The target is the copper chaperone PCu(A)C from Candidatus Competibacteraceae.

Target sequence: MKTTLSCLFLLMLSAPAFAAGEGGGIRIENARLPEMPPAAKTAAIYLDIVNSGAADRLLSAQAEATANQTELHATQFEGDIMRMRKIEAVDLAAGATTALKPGGLHIMLIELKQPLRASQSVPLALRFEKAGTVQITVPVLKREGAAAAASHAGHGQ

Starting binder: QIDEEEIAKIAIDLIEYFLRNGSLSKSDIRKILYENYKIEDERYVEYFFELIKQMILHGLFFEI

Predicted structure:
């Protein structure tokens, strides 16, 4: 009796479609650009990055219609000095919300092509290491007056 | 004594300085107050440094 062993069928498992199926982990909230004085050549963008997925990194931002250059910055307070520093990326912990907020991380627009006024919007492309590119529209918001800011900072001014 | 309008003008100048230069120190504020506004009182240097810090920390440049 001849015993024929059937060929073992090798199932080729394709790599997980992680790169094709990521997209769902990053959401941008509360994006805003405070209106700057008309002569200003720079502006800051603040936003929240909600990462419901695996750890990721924000690598860059682009606002080519609005500014010649865009940088990621961190703000530090060191005694009698406040400083901004360029950073290469923003780390996004898995399942966390990372705030880009005043006094912390922000996106800096450099060499504004024209003044930005309240009610305008800025197209912004955000490039993530894993999630890819996310396009958003950032509203320009009225700035508070310095007198109102002084009232919020304390009394007796 | 500085009124609210002059406070606002000085604060805008200091914010613009900070954004342009990447830093703002009490020494920078002292120089700007003296040269541009003829203010020598050190209490104003302290006041404006704290004001700009709070404006930066709380994002008081925009409405929601």
């Amino acid at each position: 009796m001849k015993t024929t062993l059937s060929c073992l069928f090798l199932l080729m498992l394709s790599a997980p479609a992680f790169a094709a199926g990521e997209g769902g982990g990053i959401r941008i909230e509360n994006a805003r650009l405070p209106e700057m004085p008309p002569a200003a050549k720079t502006a800051a963008i603040y936003l929240d990055i909600v990462n419901s997925g695996a750890a990721d990194r924000l690598l860059s931002a682009q606002a080519e219609a609005t500014a010649n250059q865009t940088e990621l910055h961190a703000t530090q307070f060191e005694g009698d000095i406040m400083r901004m520093r360029k950073i290469e990326a923003v780390d996004l912990a898995a399942g966390a919300t990372t705030a880009l907020k005043p006094g912390g991380l922000h996106i800096m627009l450099i060499e504004l092509k024209q003044p930005l006024r309240a009610s305008q919007s800025v197209p912004l492309a955000l490039r993530f290491e894993k999630a890819g590119t996310v396009q958003i529209t950032v509203p320009v918001l009225k700035r508070e007056g310095a007198a109102a800011a002084a009232s919020h900072a304390g009394h007796g001014q | 004594q500085i009124d609210e309008e002059e406070i606002a003008k000085i604060a805008i100048d200091l914010i613009e300085y900070f954004l342009r230069n990447g830093s703002l120190s009490k020494s920078d504020i002292r120089k700007i107050l003296y040269e541009n506004y003829k203010i020598e009182d050190e209490r104003y240097v302290e006041y404006f440094f704290e004001l700009i810090k709070q404006m930066i920390l709380h994002g008081l440049f925009f409405e929601i």

Every structure and binding outcome described here is a computational prediction, not a measurement.

## Candidate 1

The I52→T, L60→P, F61→M variant is predicted to bind about as well as the starting design, which remains the incumbent. In helix 3, the smaller T52 only grazes target M82, but the binder's K53 and I56 now reach it, perhaps compensating. In the tail, P60 keeps target A149, while M61 trades target P34 and a backbone hydrogen bond with R143 for A146.

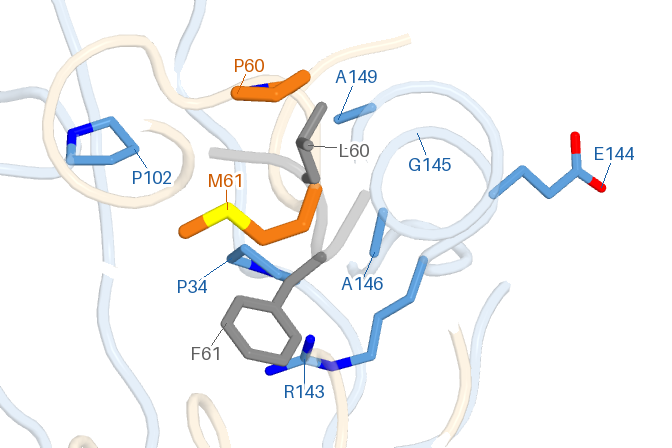
L60→P and F61→M near target P34, R143, A146 and A149, with old side chains gray, new ones orange and target residues blue. Only one of the repeated predictions is pictured each time, with dashes for its possible hydrogen bonds; the description keeps to bonds found in a majority of the models.

## Candidate 2

Predicted affinity following L19→Y, Y47→R and F62→Q is essentially unchanged, so the incumbent stays. In helix 1, L19 lies against target M36 and M84; tyrosine keeps M84, reaches A44 and M108, and hydrogen-bonds to Y46, suggesting room for a ring. R47 finds target Q157, and Q62 leaves target R32, L141 and K142 for P34 and P102.

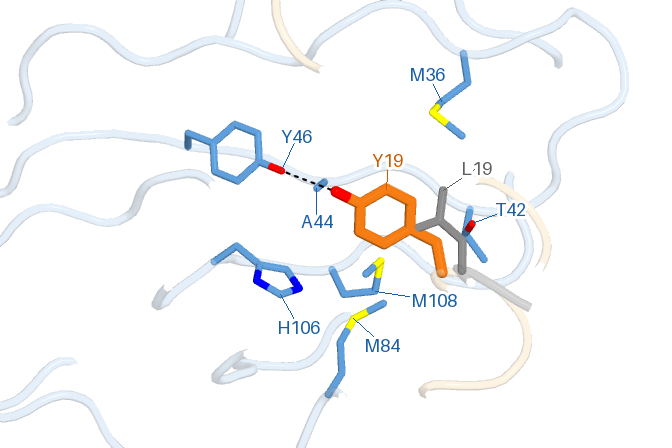
L19→Y among target M36, A44, Y46, M84 and M108.

## Candidate 3

Versus the incumbent, the A8→I, L24→Y variant is expected to be a far weaker binder. It cannot be placed reliably on the target. In the incumbent, A8 touches target A146, and L24, on the binder's short strand, both packs against target M82 and hydrogen-bonds to its backbone. Either larger side chain might crowd its site.

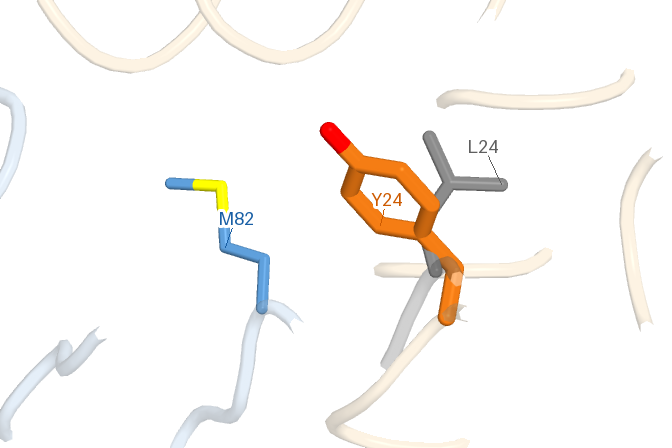
L24→Y beside target M82.

## Candidate 4

Introduced together, E16→D, F49→A and L57→K are a predicted setback for binding. D16 keeps target P37 and adds a salt bridge to R143, and K57 still meets target F77. However, the F49 ring covered target D80, I81 and M82, whereas alanine scarcely reaches M82. That loss may explain why the binder shifts and its L19 leaves target M84.

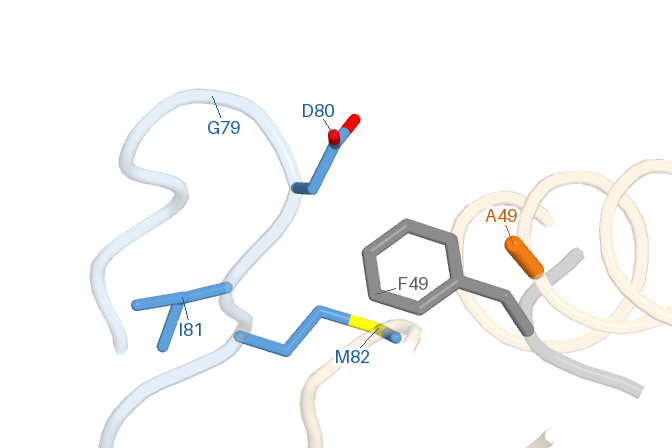
F49→A opposite target D80, I81 and M82.

## Candidate 5

A11→L, F18→I and L57→V are predicted to leave the binder less able to bind. No dependable pose emerges. In the incumbent, A11 hardly meets target A146 and L57 touches target F77, while F18 spans target M82, R83 and M84. Losing that broad ring is a plausible cause, though it is not tested alone.

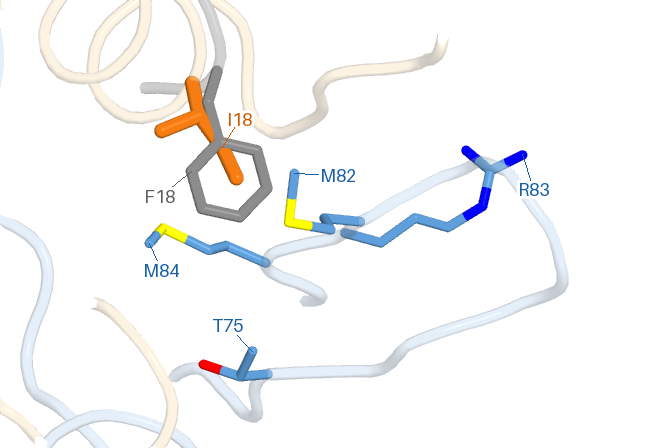
F18→I beside target M82, R83 and M84.

## Candidate 6

Computed affinity following L19→F and L24→I turns out higher, and this becomes the incumbent. F19 packs on target M36, though no longer clearly on M84, and I24 retains both the packing and the backbone bond with target M82. The binder's K53 also reaches M82. Rings pack well against methionine and β-branched residues suit strands, so either substitution could be responsible.

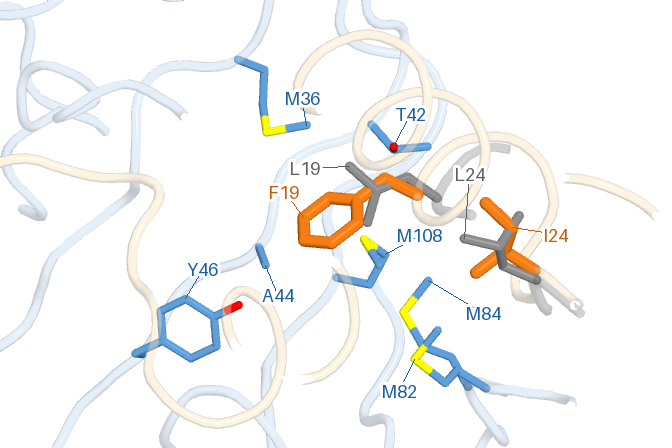
L19→F and L24→I near target M36, M82 and M84.

## Candidate 7

Against the new incumbent, the I12→R, F19→L, E63→Q variant is modelled as the weaker binder. I12 touched target A146, but arginine finds no stable partner. L19 lets go of target M36 and only brushes T42 and M84. Q63 exchanges a backbone bond with target K142 for contact with R143 and G145. Poorer hydrophobic packing along helix 1 seems a likely cost.

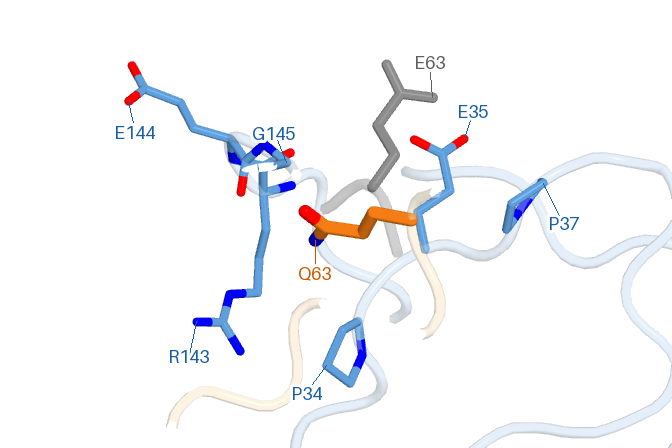
E63→Q near target R143, E144 and G145, with the old binder laid onto the new pose.

## Candidate 8

In this binder, F62→H and E63→Q are predicted to be neutral, and the incumbent stays. Its F62 now lies against target P34, Y46 and P102; histidine keeps only P34. Q63 loses the backbone bond with target K142 and settles nowhere else. These tail contacts apparently contribute little.

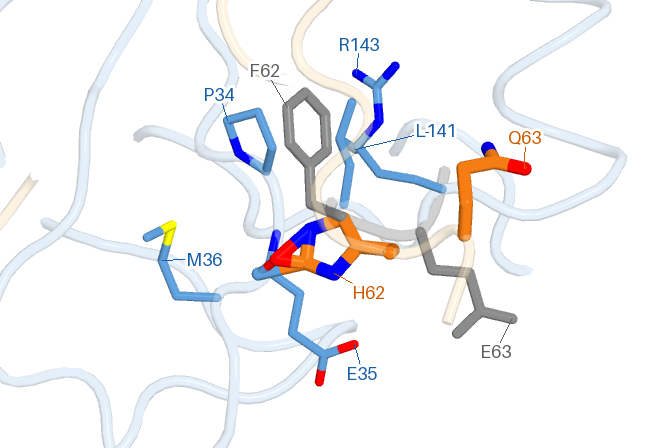
F62→H and E63→Q near target P34 and R143, with the old binder laid onto the new pose.

## Candidate 9

The A11→M, I52→T variant is expected to bind about as well as the incumbent and is not kept. A11 was only marginally in touch with target A146, and methionine gains no lasting contact. T52 still packs on target M82, so a smaller β-branched side chain appears adequate.

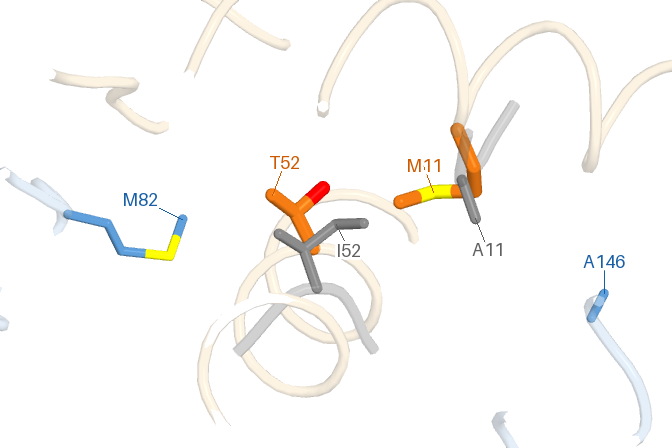
I52→T and A11→M with target M82 and A146.

## Candidate 10

Predicted affinity following S23→G, I56→A and L60→I is much lower. G23 largely gives up target R83, and its flexibility may loosen the binder's strand. A56 keeps the backbone bond to target G103 but loses the packing on F77. Since I60 still meets target A149, the two truncations are the likelier causes.

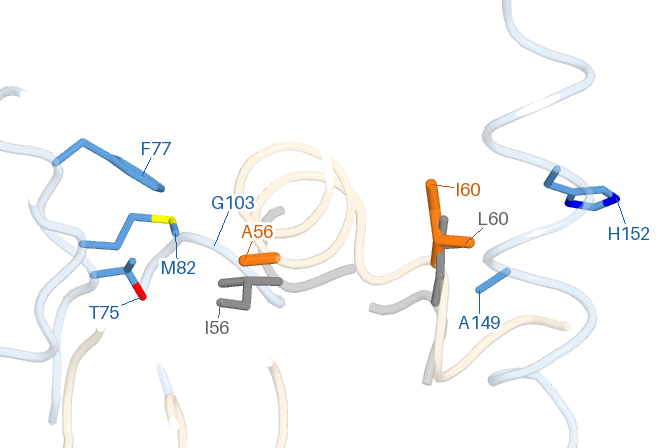
L60→I and I56→A near target F77, G103 and A149.

## Candidate 11

Compared with the incumbent, the F19→L, M55→L, F61→I variant is predicted to be the weaker binder. L19 again loses target M36, L55 no longer holds target A146 and A149, and I61 leaves target P34. The whole binder shifts, plausibly because several hydrophobic supports go at once.

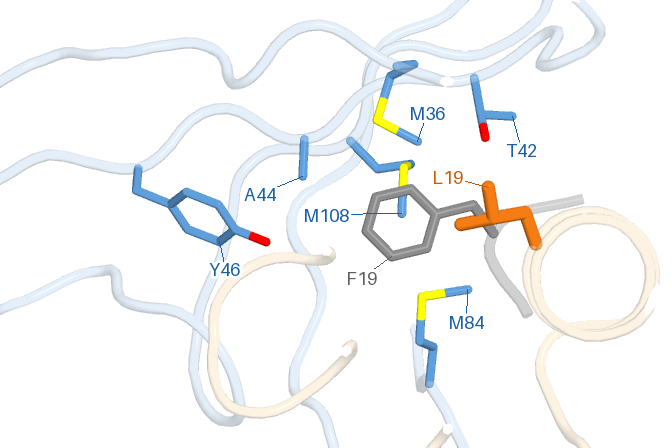
F19→L among target M36, T42 and M84.

## Candidate 12

Introducing A8→K, L60→K and E63→Q is a neutral change for predicted binding, so the incumbent stays. K8 trades target A146 for A150 while keeping A147. K60 meets target A149 as leucine did, presumably through its aliphatic stem. Q63 loses the backbone bond with target K142 and just skims E144.

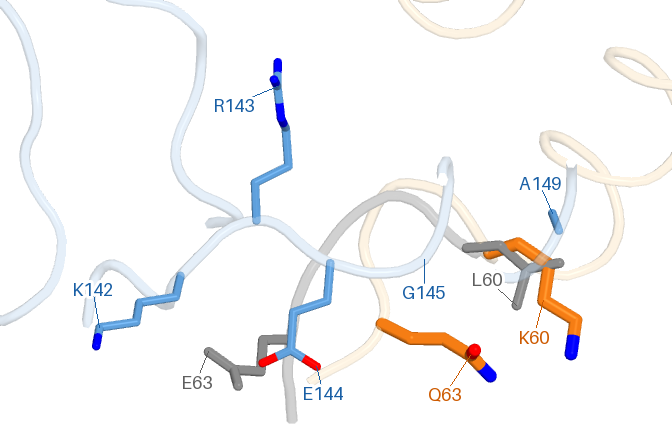
L60→K and E63→Q near target K142, E144 and A149.

## Candidate 13

F18→Y, K53→F and L57→K are predicted to leave the binder better able to bind, and all are carried forward. Their partners do not change: Y18 spans target M82 to M84, F53 meets target F77 and M82, and K57 touches F77. The contacts therefore don't explain the gain, although a ring at binder position 53 should suit those greasy neighbours better than a charged lysine.

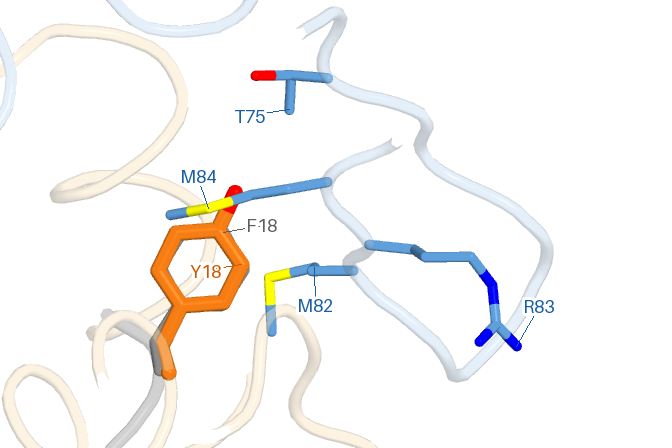
F18→Y against target M82, R83 and M84.

## Candidate 14

Modelled affinity following E16→S, S25→V and I52→F falls far below the new incumbent's. The short S16 nearly loses target P37. V25 and F52 keep target I81 and M82 respectively, but the binder's K26 loses its backbone bond with target D80. Added bulk at position 25 or 52 may pry open that end of the strand pairing.

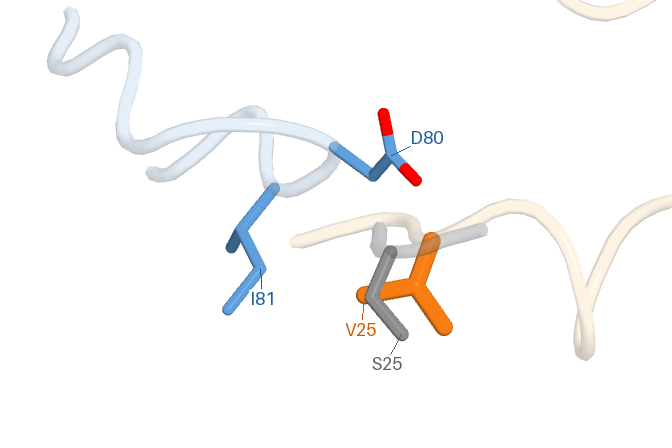
S25→V beside target D80 and I81.

## Candidate 15

Versus the incumbent, the I24→L, F62→N variant is expected to be much the weaker binder. L24 makes the same contacts with target M82 as isoleucine, while N62 leaves target P34, Y46 and P102 for R143. Losing the ring looks like the obvious cause, but glutamine and histidine were tolerated there, so the loss of β-branching in the strand is also suspect.

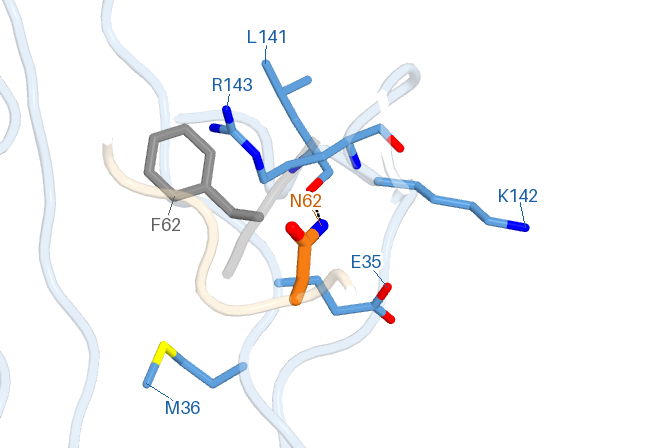
F62→N near target K142 and R143, with the old binder laid onto the new pose.

## Candidate 16

Together, F19→L, F53→K and F61→V are a large predicted setback. In this incumbent, F19 reaches target M36, M84 and M108, whereas leucine retains only M36. K53 keeps target F77 and M82, and V61 finds target P34. Every return to L19 so far has accompanied a loss, which argues for the ring without isolating it.

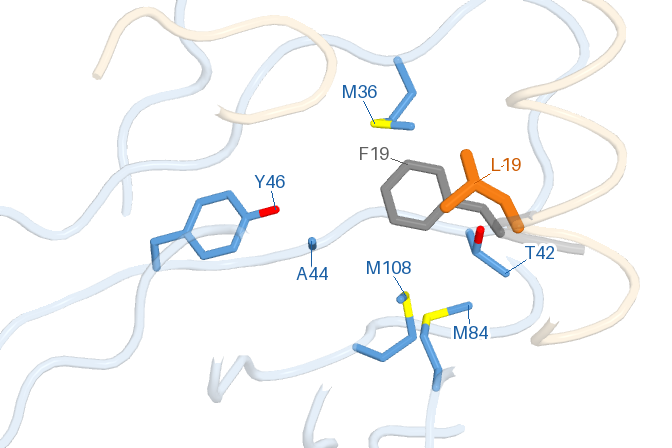
F19→L among target M36, M84 and M108.

## Candidate 17

The S23→F, I24→L, I56→V variant is predicted to be less able to bind. F23 still meets target R83, L24 holds target M82, and V56 keeps target F77, M82 and the backbone bond to G103. The contacts offer no explanation, but the recurrence of I24→L in a candidate modelled as weaker hints that the strand prefers isoleucine.

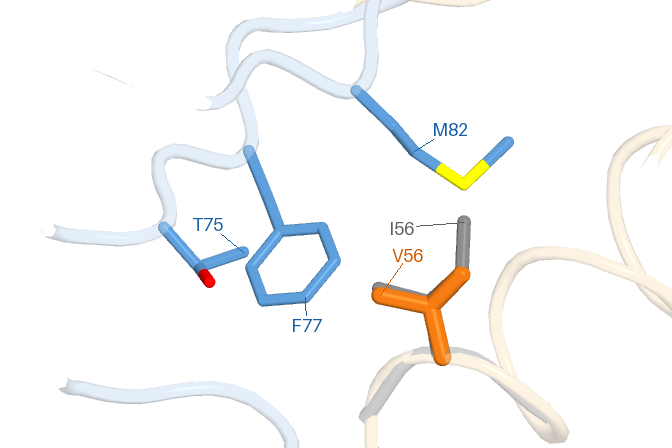
I56→V beside target F77 and M82.

## Candidate 18

Computed affinity following E16→Q, F49→M and E63→Q drops sharply. Q16 hardly reaches target P37, M49 keeps target D80 but loses M82, and the binder's I56 comes off target F77. Q63 moves to target R143. Because E63→Q has appeared in neutral candidates, the losses at positions 16 and 49 are more plausible causes.

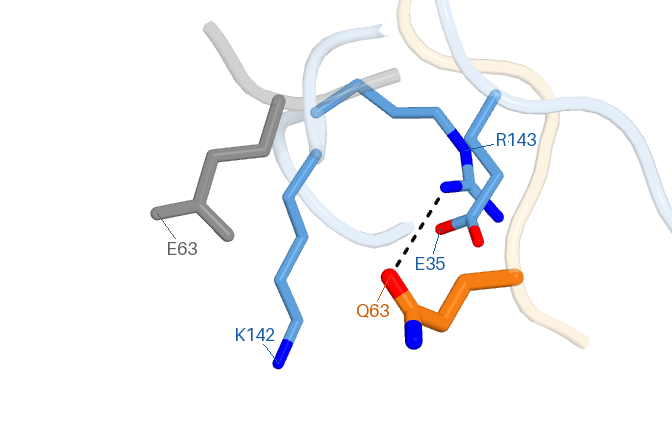
E63→Q near target K142 and R143, with the old binder laid onto the new pose.

## Candidate 19

Against the incumbent, the A8→K, E16→L, F62→N variant is predicted to be the stronger binder, and it takes over. E16 touched only target P37; leucine also covers A39 and A40, a nonpolar loop well suited to it. K8 merely brushes target A146, and N62 moves from target P34, Y46 and P102 to E35 and R143. Helix 3 also gains contacts with target H152 and A153. L16 is the most persuasive contributor, though it is not isolated, and N62 is evidently compatible with a gain.

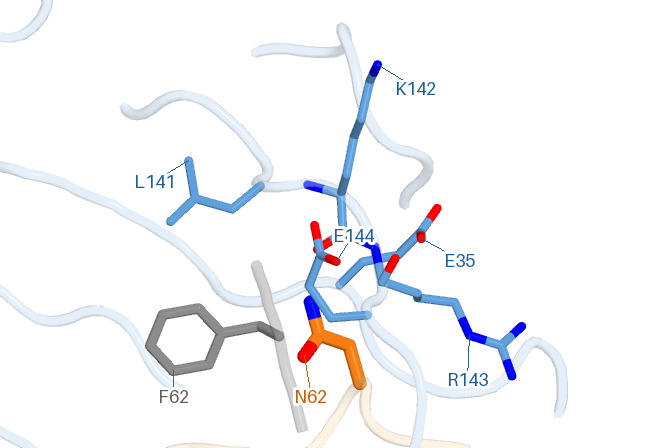
F62→N near target E35 and R143, with the old binder laid onto the new pose.

## What the target wants

Candidate 19 is the best design overall, with a confidently modelled interface and far better predicted binding than the start. It carries A8→K, E16→L, F18→Y, L19→F, L24→I, K53→F, L57→K and F62→N.

Final binder: QIDEEEIKKIAIDLILYYFRNGSISKSDIRKILYENYKIEDERYVEYFFELIFQMIKHGLFNEI

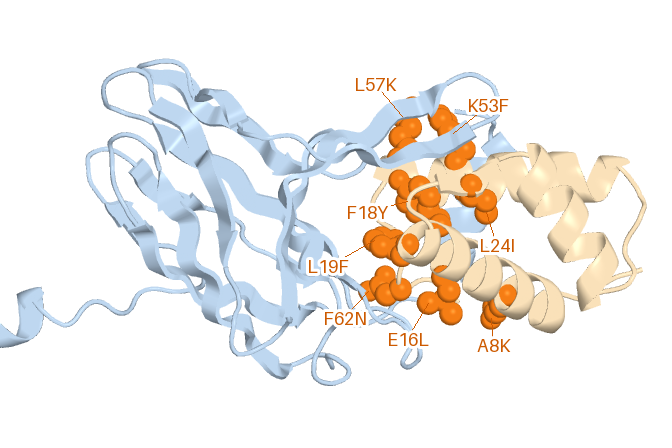
The final complex, with the target pale blue, the binder pale orange and side chains that differ from the start as orange spheres.

Since substitutions always came in groups, preferences at single positions are inferences. The predictions favor a short binder strand, with G22, I24 and K26 hydrogen-bonding to the backbone of target M84, M82 and D80, and K26 adding a salt bridge to D80. Isoleucine is preferred at position 24, flanked by the original serines.

Around that strand, they favor hydrophobic cover for the target's methionines: aromatic rings at binder position 18 over M82 to M84, at 19 against M36, M84 and M108, and at 49 and 53 beside M82. Target F77 is best met by the binder's F53 and I56, and the target's P37 to A40 loop by a nonpolar side chain such as L16. Position 52 accepts isoleucine or threonine.

Binder positions 60 to 63 appear more permissive, and polar residues are tolerated at 60, 62 and 63. The predictions argue against removing the rings at 18, 19 and 49, shrinking 56, introducing glycine into the strand, or putting bulky aromatics at 23, 24 or 52.